# Minibinder designs for the ascorbate-specific PTS system EIIA component

The target is the ascorbate-specific PTS system EIIA component from Eubacteriales.

Target sequence: MKLDFLKKLYEEDLLSVEESFDTWQDAVKASILPMVNKKMVTPAYGDEILKSVDEYGLYIFLCPHICMPHCKAFSEVMQSGACLMKVNQPVYPIPDDPSTFAELFFAIAGTDADHHLDCVQDFMEILDDEETVEALLQVQSMEDLKQLIYGGK

Starting binder sequence: ESEEEEEEKEEVKEKIEEKRKEVAKIAEDDDDDDDDSFFSSSSSSSARKRRLAVIAEIIFIYILFNN

Computed backbone of the complex, before any changes:
């Protein structure tokens, strides 16, 4: 089963569920907050992601339902890792284009390119599991997420 | 010079945007005849694997540009 990584994130307080955000920028900053609180990244890491999007476009909005907040601000990363935020109301970064949106925010921080790509691999295994992605999209609370990860308990 | 750096950034931005459009086109092709399925069972695991591969390319292009 492809839940081992999610279980690790849950046990490390790296999962969150939020109802909605006014802007995609607020959503991105909220998505990395668990790593800020654990001092894995500096408080500036979220702003560095937003600056990178200004330069390179919406590269973090990878496909319908999925955003992967990340950037090359390696100096703002003290400990490599990842966190996952589910947002109940989809976030639309382009007001006139509803085909770009996200409910799942797979935030990534790496101390260098290699560690960054290791974290990407963990999330790609989740994304390759359609059953897990569909289940994550149905989550509306941390209790739902706990039941998903720990299942028949 | 700094103009060359701006041209390289713009090329990377355009390549990333091209790949994002490729991902969206794979998803749209799955939706043409299908209803609301994000994971159409008739969309073979081949189409999903292709979409994930292009997503990985976006990340590699972005991460490796300045290295």
């Amino acid at each position: 089963m492809k839940l081992d990584f999610l279980k690790k994130l849950y046990e490390e307080d790296l999962l969150s569920v939020e109802e909605s955000f006014d802007t995609w920028q607020d959503a991105v900053k909220a998505s990395i907050l668990p790593m800020v609180n654990k001092k894995m990244v500096t408080p500036a890491y979220g702003d560095e992601i937003l600056k990178s999007v200004d330069e390179y476009g919406l590269y973090i909005f990878l496909c319908p339902h999925i955003c992967m907040p990340h950037c090359k601000a390696f100096s703002e990363v003290m400990q490599s890792g990842a966190c996952l935020m589910k947002v109940n109301q989809p976030v639309y970064p382009i007001p006139d284009d509803p085909s770009t949106f996200a409910e799942l925010f797979f935030a990534i921080a790496g101390t260098d390119a290699d560690h960054h790509l290791d974290c990407v691999q963990d999330f790609m295994e989740i994304l390759d599991d359609e059953e897990t992605v569909e289940a994550l999209l149905q989550v509306q609370s941390m209790e739902d997420l706990k039941q998903l990860i720990y299942g028949g308990k | 010079e700094s103009e060359e750096e701006e041209e390289e950034k713009e090329e990377v931005k355009e390549k990333i945007e091209e790949k994002r459009k490729e991902v969206a086109k794979i998803a749209e092709d799955d939706d043409d005849d299908d209803d609301d399925s994000f994971f159409s069972s008739s969309s073979s695991s081949s189409a999903r694997k292709r979409r994930l591969a292009v997503i990985a390319e976006i990340i590699f292009i972005y991460i490796l540009f300045n290295n």

Every structure and effect described here comes from computational prediction, with no binding measured.

## F38S and Y62V

What happens when the binder takes F38S in its loop and Y62V in helix 2? Predicted binding is much weaker, with no reliable placement on the target. Binder Phe38 has no steady contact to lose, but binder Tyr62 hydrogen-bonds to target Ser52, Tyr59 and Lys72 and nestles against Tyr56, His70 and Cys71. Valine lacks the ring and hydroxyl, making Y62V the likelier cause.

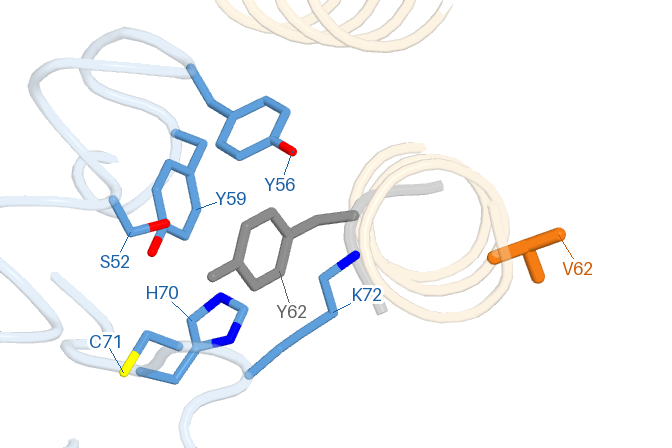
Y62V near target Ser52, Tyr59 and Lys72, with the old side chain gray, the new one orange and target residues blue. Throughout, dashed lines are the polar contacts of just the one model drawn; the text counts only contacts that most of the models share.

## I63M

How does I63M, late in helix 2, compare with the start? It is expected to be a stronger binder and becomes the incumbent. Isoleucine touches target Ala113 and His116, whereas methionine keeps His116 and reaches His70, Lys72 and Phe74. Its longer, flexible chain probably fits this largely aromatic patch better. Elsewhere, binder Arg20 gains a hydrogen bond to target Thr100.

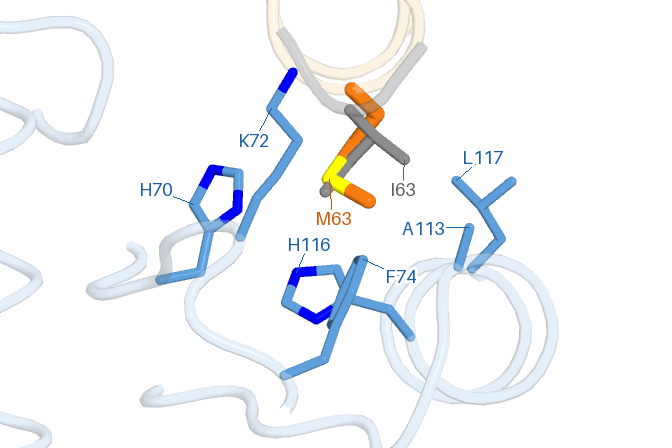
I63M beside target His70, Lys72, Phe74 and His116.

## L52I, A56I and Y62V

What follows from L52I, A56I and Y62V, all in helix 2? Far weaker binding is predicted, and the complex becomes uncertain. Binder Leu52 rests on target Met124, Leu127 and Asp128, while binder Ala56 only grazes Met124. Three new beta-branched side chains may strain the helix, though losing the binder's Tyr62 could be enough.

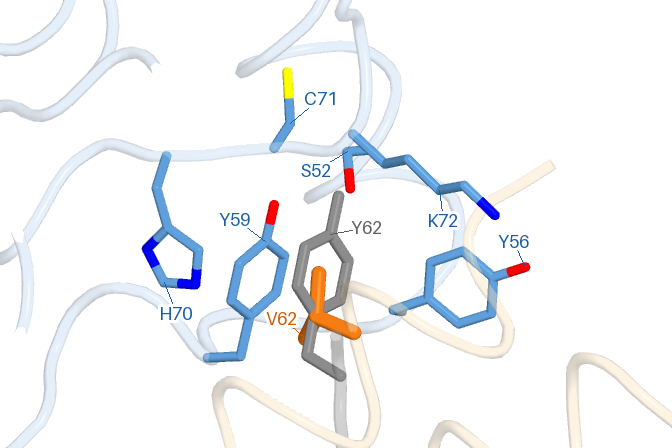
Y62V among target Ser52, Tyr56, Tyr59 and His70.

## R20M, V23I and S43T

How does the binder fare with R20M and V23I in helix 1 and S43T in the loop? It is expected to be a much weaker binder, with no dependable docking. In the incumbent, Arg20 hydrogen-bonds to the backbone of target Leu58 and Phe61, which methionine's side chain cannot do. The other replacements may contribute: binder Val23 touches target Cys63, and binder Ser43 brushes target Glu130.

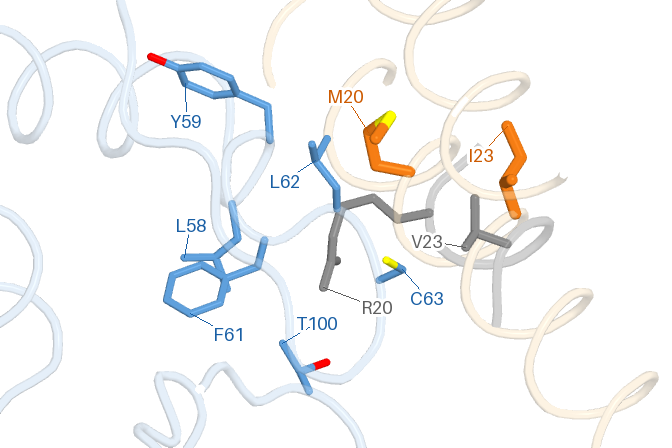
R20M and V23I near target Leu58, Phe61 and Cys63.

## R20E and K49H

What do R20E in helix 1 and K49H in helix 2 do? Predicted binding weakens sharply, leaving no credible arrangement. Glutamate cannot donate the hydrogen bonds that binder Arg20 offers the target backbone. Histidine, short and mostly neutral, is a poor substitute in binder Lys49's salt bridge with target Asp128. Either loss could be responsible.

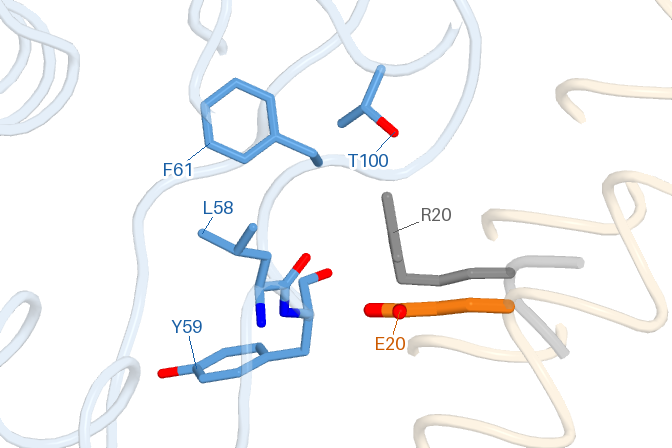
R20E beside target Leu58, Phe61 and Thr100.

## A56M

What is the effect of A56M in helix 2? Predicted binding is about the same, so the incumbent stays. Alanine scarcely reaches target Met124, while methionine lies against both Met124 and Val120. However, binder Ile55 loses target Leu127 and binder Ile59 loses target Leu62, so gains and losses may cancel.

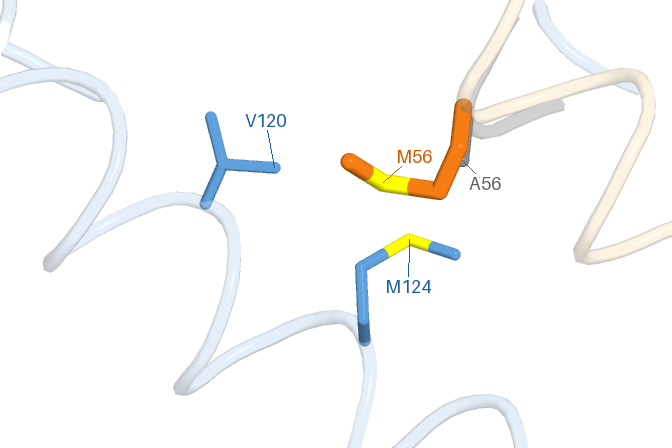
A56M next to target Val120 and Met124.

## F38R and K49I

Where do F38R in the loop and K49I in helix 2 leave the design? It is expected to be a far weaker binder, and its position is unresolved. The incumbent's Phe38 now leans on target Cys63 and makes a backbone hydrogen bond to target His65. Arginine would bring charge to that nonpolar contact, while isoleucine at binder position 49 cannot pair with target Asp128.

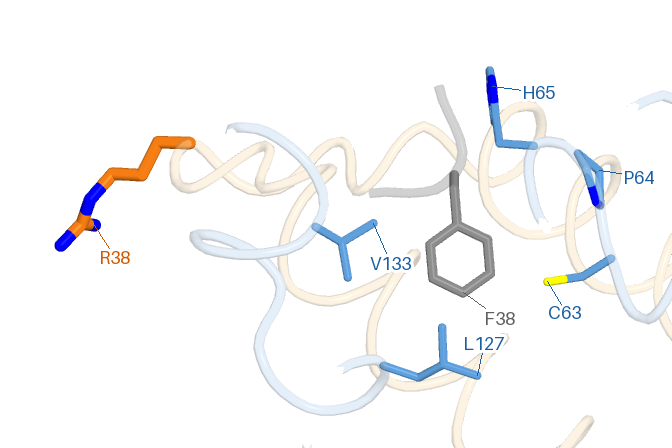
F38R near target Cys63, Pro64 and His65.

## I55T, A56I and F60P

How does helix 2 respond to I55T, A56I and F60P? Much weaker binding is predicted, without a convincing complex. Binder Ile55 sits among target Leu62, Cys63, Met124 and Leu127, a greasy site that probably suits polar threonine poorly. Proline removes the ring touching target Leu117 and may kink the helix, obscuring any effect of A56I.

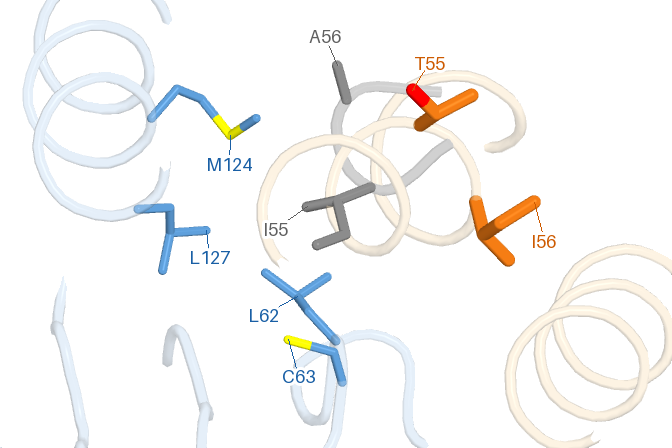
I55T and A56I facing target Leu62, Cys63, Met124 and Leu127.

## R20L and A56G

What comes of pairing R20L in helix 1 with A56G in helix 2? Predicted binding is far weaker, and the binder finds no clear seat. Leucine, like methionine and glutamate, cannot reproduce binder Arg20's hydrogen bonds to the target backbone. Glycine gives up little contact but may loosen helix 2.

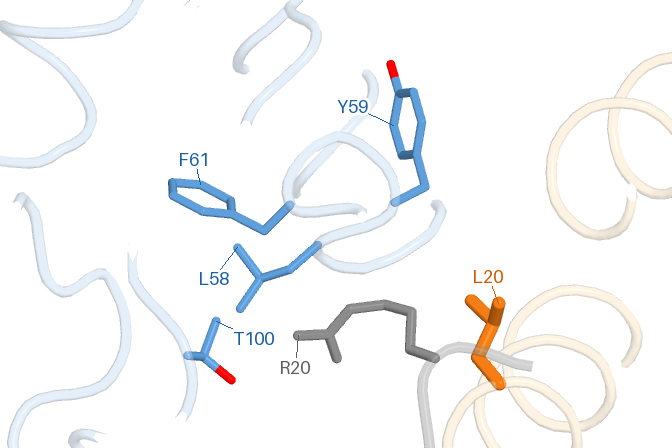
R20L near target Leu58, Phe61 and Thr100.

## S37L, F39W and I55M

What happens with S37L and F39W in the loop and I55M in helix 2? This design is expected to be a much weaker binder, with no trustworthy fit. Binder Ser37 only skims target His65 and Glu134, and binder Phe39 lies on target Glu130, Val133 and Glu134. Larger side chains may crowd these spots, and methionine may fit binder Ile55's hydrophobic site less well.

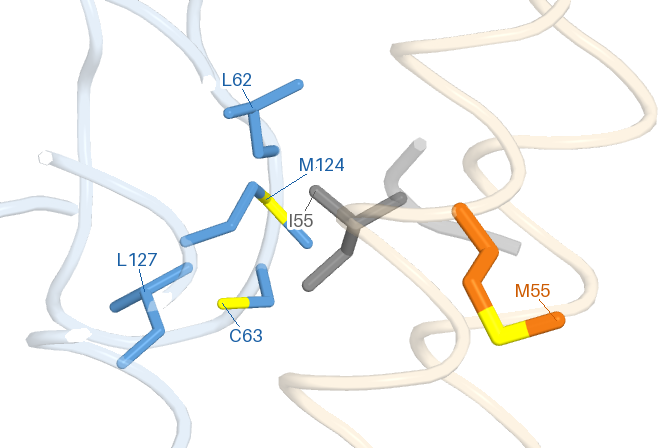
I55M among target Leu62, Cys63, Met124 and Leu127.

## K9Y and Y62K

How do K9Y in helix 1 and Y62K in helix 2 affect the design? Predicted binding becomes much weaker, and no reliable complex emerges. The first replacement removes a salt bridge with target Glu55. The second swaps the binder's well-connected tyrosine for a positive charge near target Lys72, again suggesting that the ring matters.

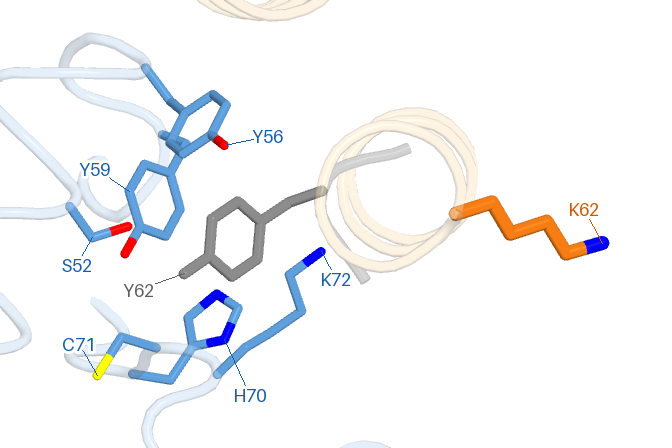
Y62K near target Tyr56, Tyr59, His70 and Lys72.

## N66P

What does N66P do in the binder's tail? It leaves predicted binding essentially unchanged and is not kept. Asparagine has no steady target contact and proline merely grazes target Lys72, so little seems to be at stake.

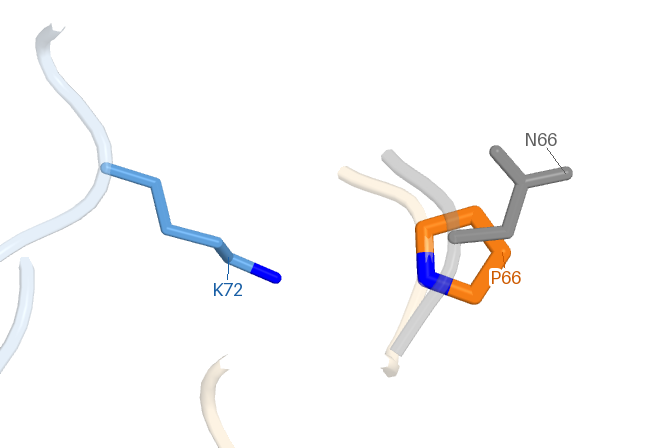
N66P beside target Lys72.

## F39Y, I55L and M63I

What results from F39Y in the loop with I55L and M63I in helix 2? A far weaker binder is expected, its placement uncertain. M63I undoes the earlier gain near target Phe74, but the starting binder docks with isoleucine there. The added hydroxyl near target Val133, or the altered branching against target Leu62 and Met124, probably contributes.

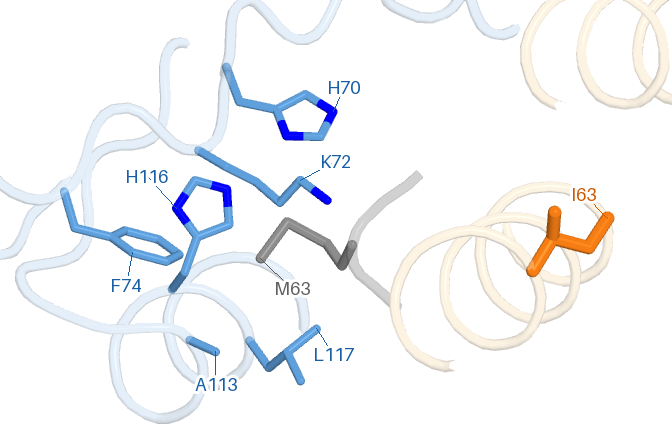
M63I near target Phe74, Ala113 and His116.

## I58V, I59R and N67F

How does the design do with I58V and I59R in helix 2 and N67F at the end? Predicted binding is much weaker, with no settled orientation. Binder Ile59 contacts target Leu62, Met68 and Val120, where burying arginine's charge would likely be costly. Valine may also reach target Leu62 less well than binder Ile58 does, while binder Asn67 has only a glancing contact with target Lys72 to lose.

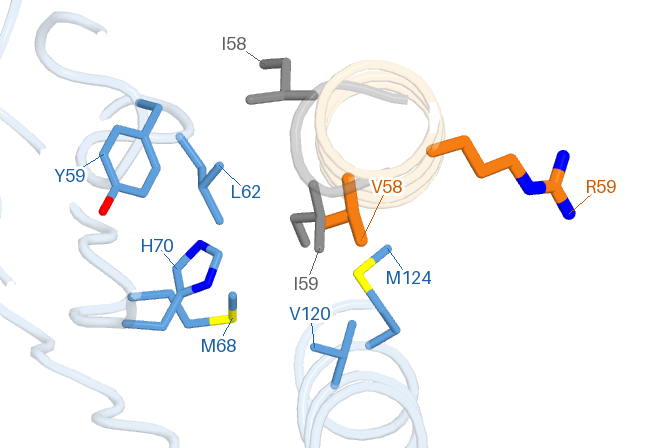
I59R and I58V facing target Leu62, Met68 and Val120.

## D35P and F65A

What do D35P in the loop and F65A in the tail bring? Predicted binding is stronger, and this design becomes the incumbent. Binder position 35 has no steady contact either way. Alanine keeps phenylalanine's contact with target Tyr56 and its backbone hydrogen bond to target Lys72. New backbone hydrogen bonds join binder Met63 to target Lys72 and binder Asn66 to target Tyr56. The tail may sit closer, or proline may steady the loop.

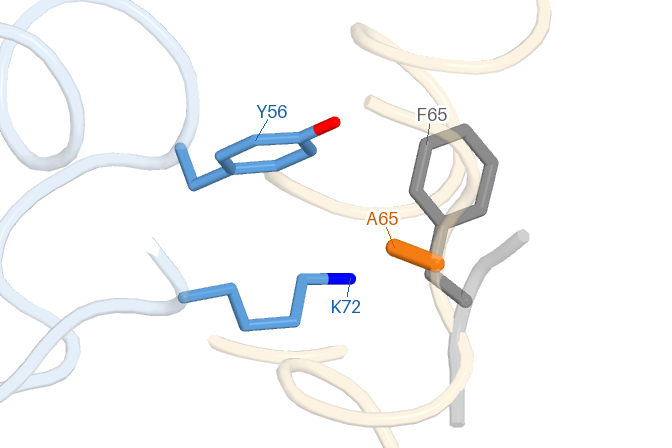
F65A beside target Tyr56 and Lys72.

## A27V, D36S and R51V

What changes with A27V in helix 1, D36S in the loop and R51V in helix 2? The result is expected to be a stronger binder, so all three carry forward. None of the old residues has a steady contact. Now binder Val27 touches target Pro64, binder Ser36 makes a backbone hydrogen bond to target His65, and binder Val51 meets target Cys63. Enclosing this target loop plausibly outweighs losses elsewhere, including binder Arg20's bond to target Thr100, though no single replacement can be credited.

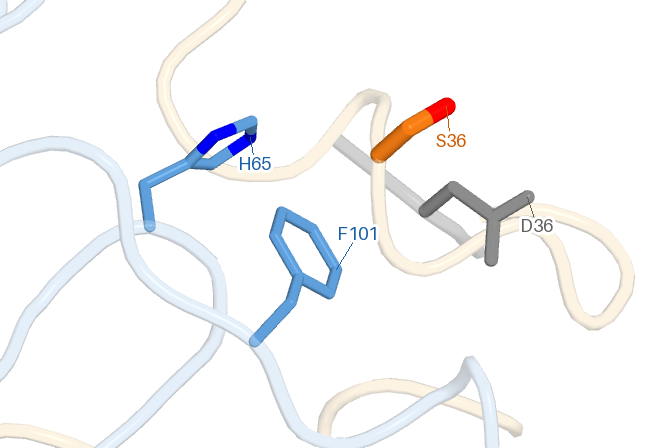
D36S near target His65 and Phe101.

## S41P

How does S41P in the loop compare with the incumbent? Predicted binding hardly moves, and the incumbent remains. Serine brushes target Glu130 and Glu134 and proline brushes only Glu134, consistent with a peripheral position.

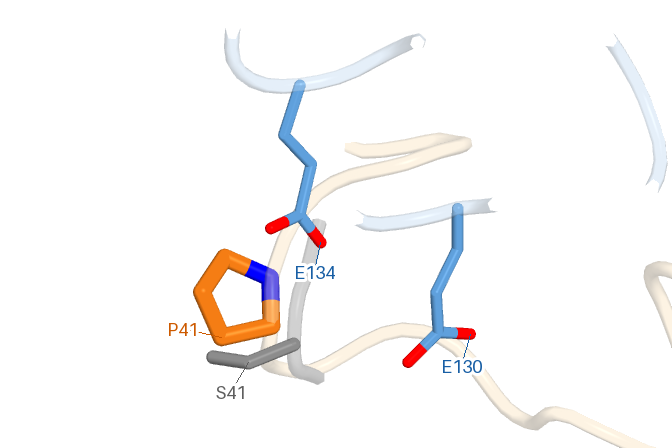
S41P near target Glu130 and Glu134.

## D31V, S41P and N66P

What happens when D31V in helix 1 joins S41P and N66P? Stronger binding is predicted, and all three are kept. The contacts do not explain why: binder position 31 still has no steady partner, Pro41 only skims target Glu134, and Pro66 retains the backbone hydrogen bond to target Tyr56. Each proline is neutral alone, albeit on an older incumbent for N66P, so the gain could come from D31V or the combination.

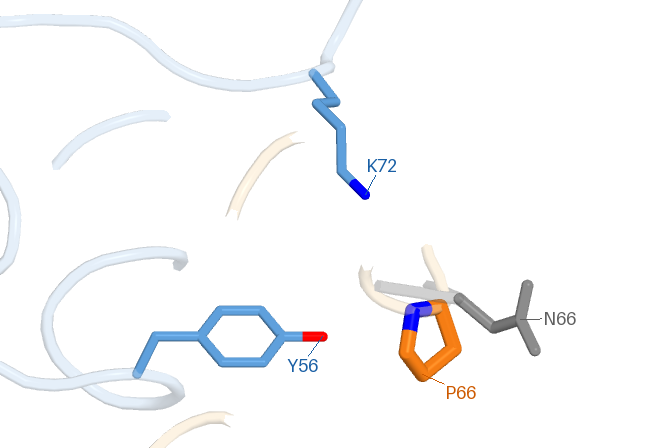
N66P beside target Tyr56 and Lys72.

## What this target wants

The best design combines I63M, D35P, F65A, A27V, D36S, R51V, D31V, S41P and N66P. Its interface is confidently modelled, and it is expected to be a far stronger binder than the start.

Final sequence: ESEEEEEEKEEVKEKIEEKRKEVAKIVEDDVDDDPSSFFSPSSSSSARKRVLAVIAEIIFIYMLAPN

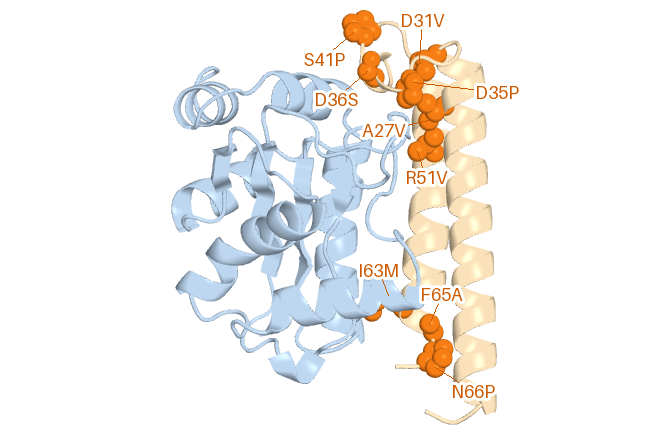
The final complex, with the target pale blue, the binder pale orange and side chains that differ from the start as orange spheres.

The predictions favor keeping binder Tyr62, whose ring and hydroxyl suit the site around target Ser52, Tyr56 and Tyr59, and binder Arg20, which donates hydrogen bonds to the backbone of target Leu58 and Phe61. Every design replacing either is predicted to bind far more weakly, although each carries other replacements too. The clearest single gain is flexible methionine at binder position 63, against target Phe74 and His116.

They also favor hydrophobic binder Leu52, Ile55, Ile59 and Phe60 against target Leu62, Met68, Leu117, Val120 and Met124, flanked by positive binder Lys9, Arg48 and Lys49 opposite target Glu55, Glu130 and Asp128, respectively. Target Cys63 and Pro64 suit nonpolar partners such as binder Val23, Val27, Phe38, Phe39 and Val51, while a small residue suffices at binder position 65.

The predictions accept proline at binder loop positions 35, 41 and 66. They argue against proline or glycine within helix 2, charged or polar groups on its hydrophobic face, and loss of the flanking positive charges, though these warnings all rest on combined replacements.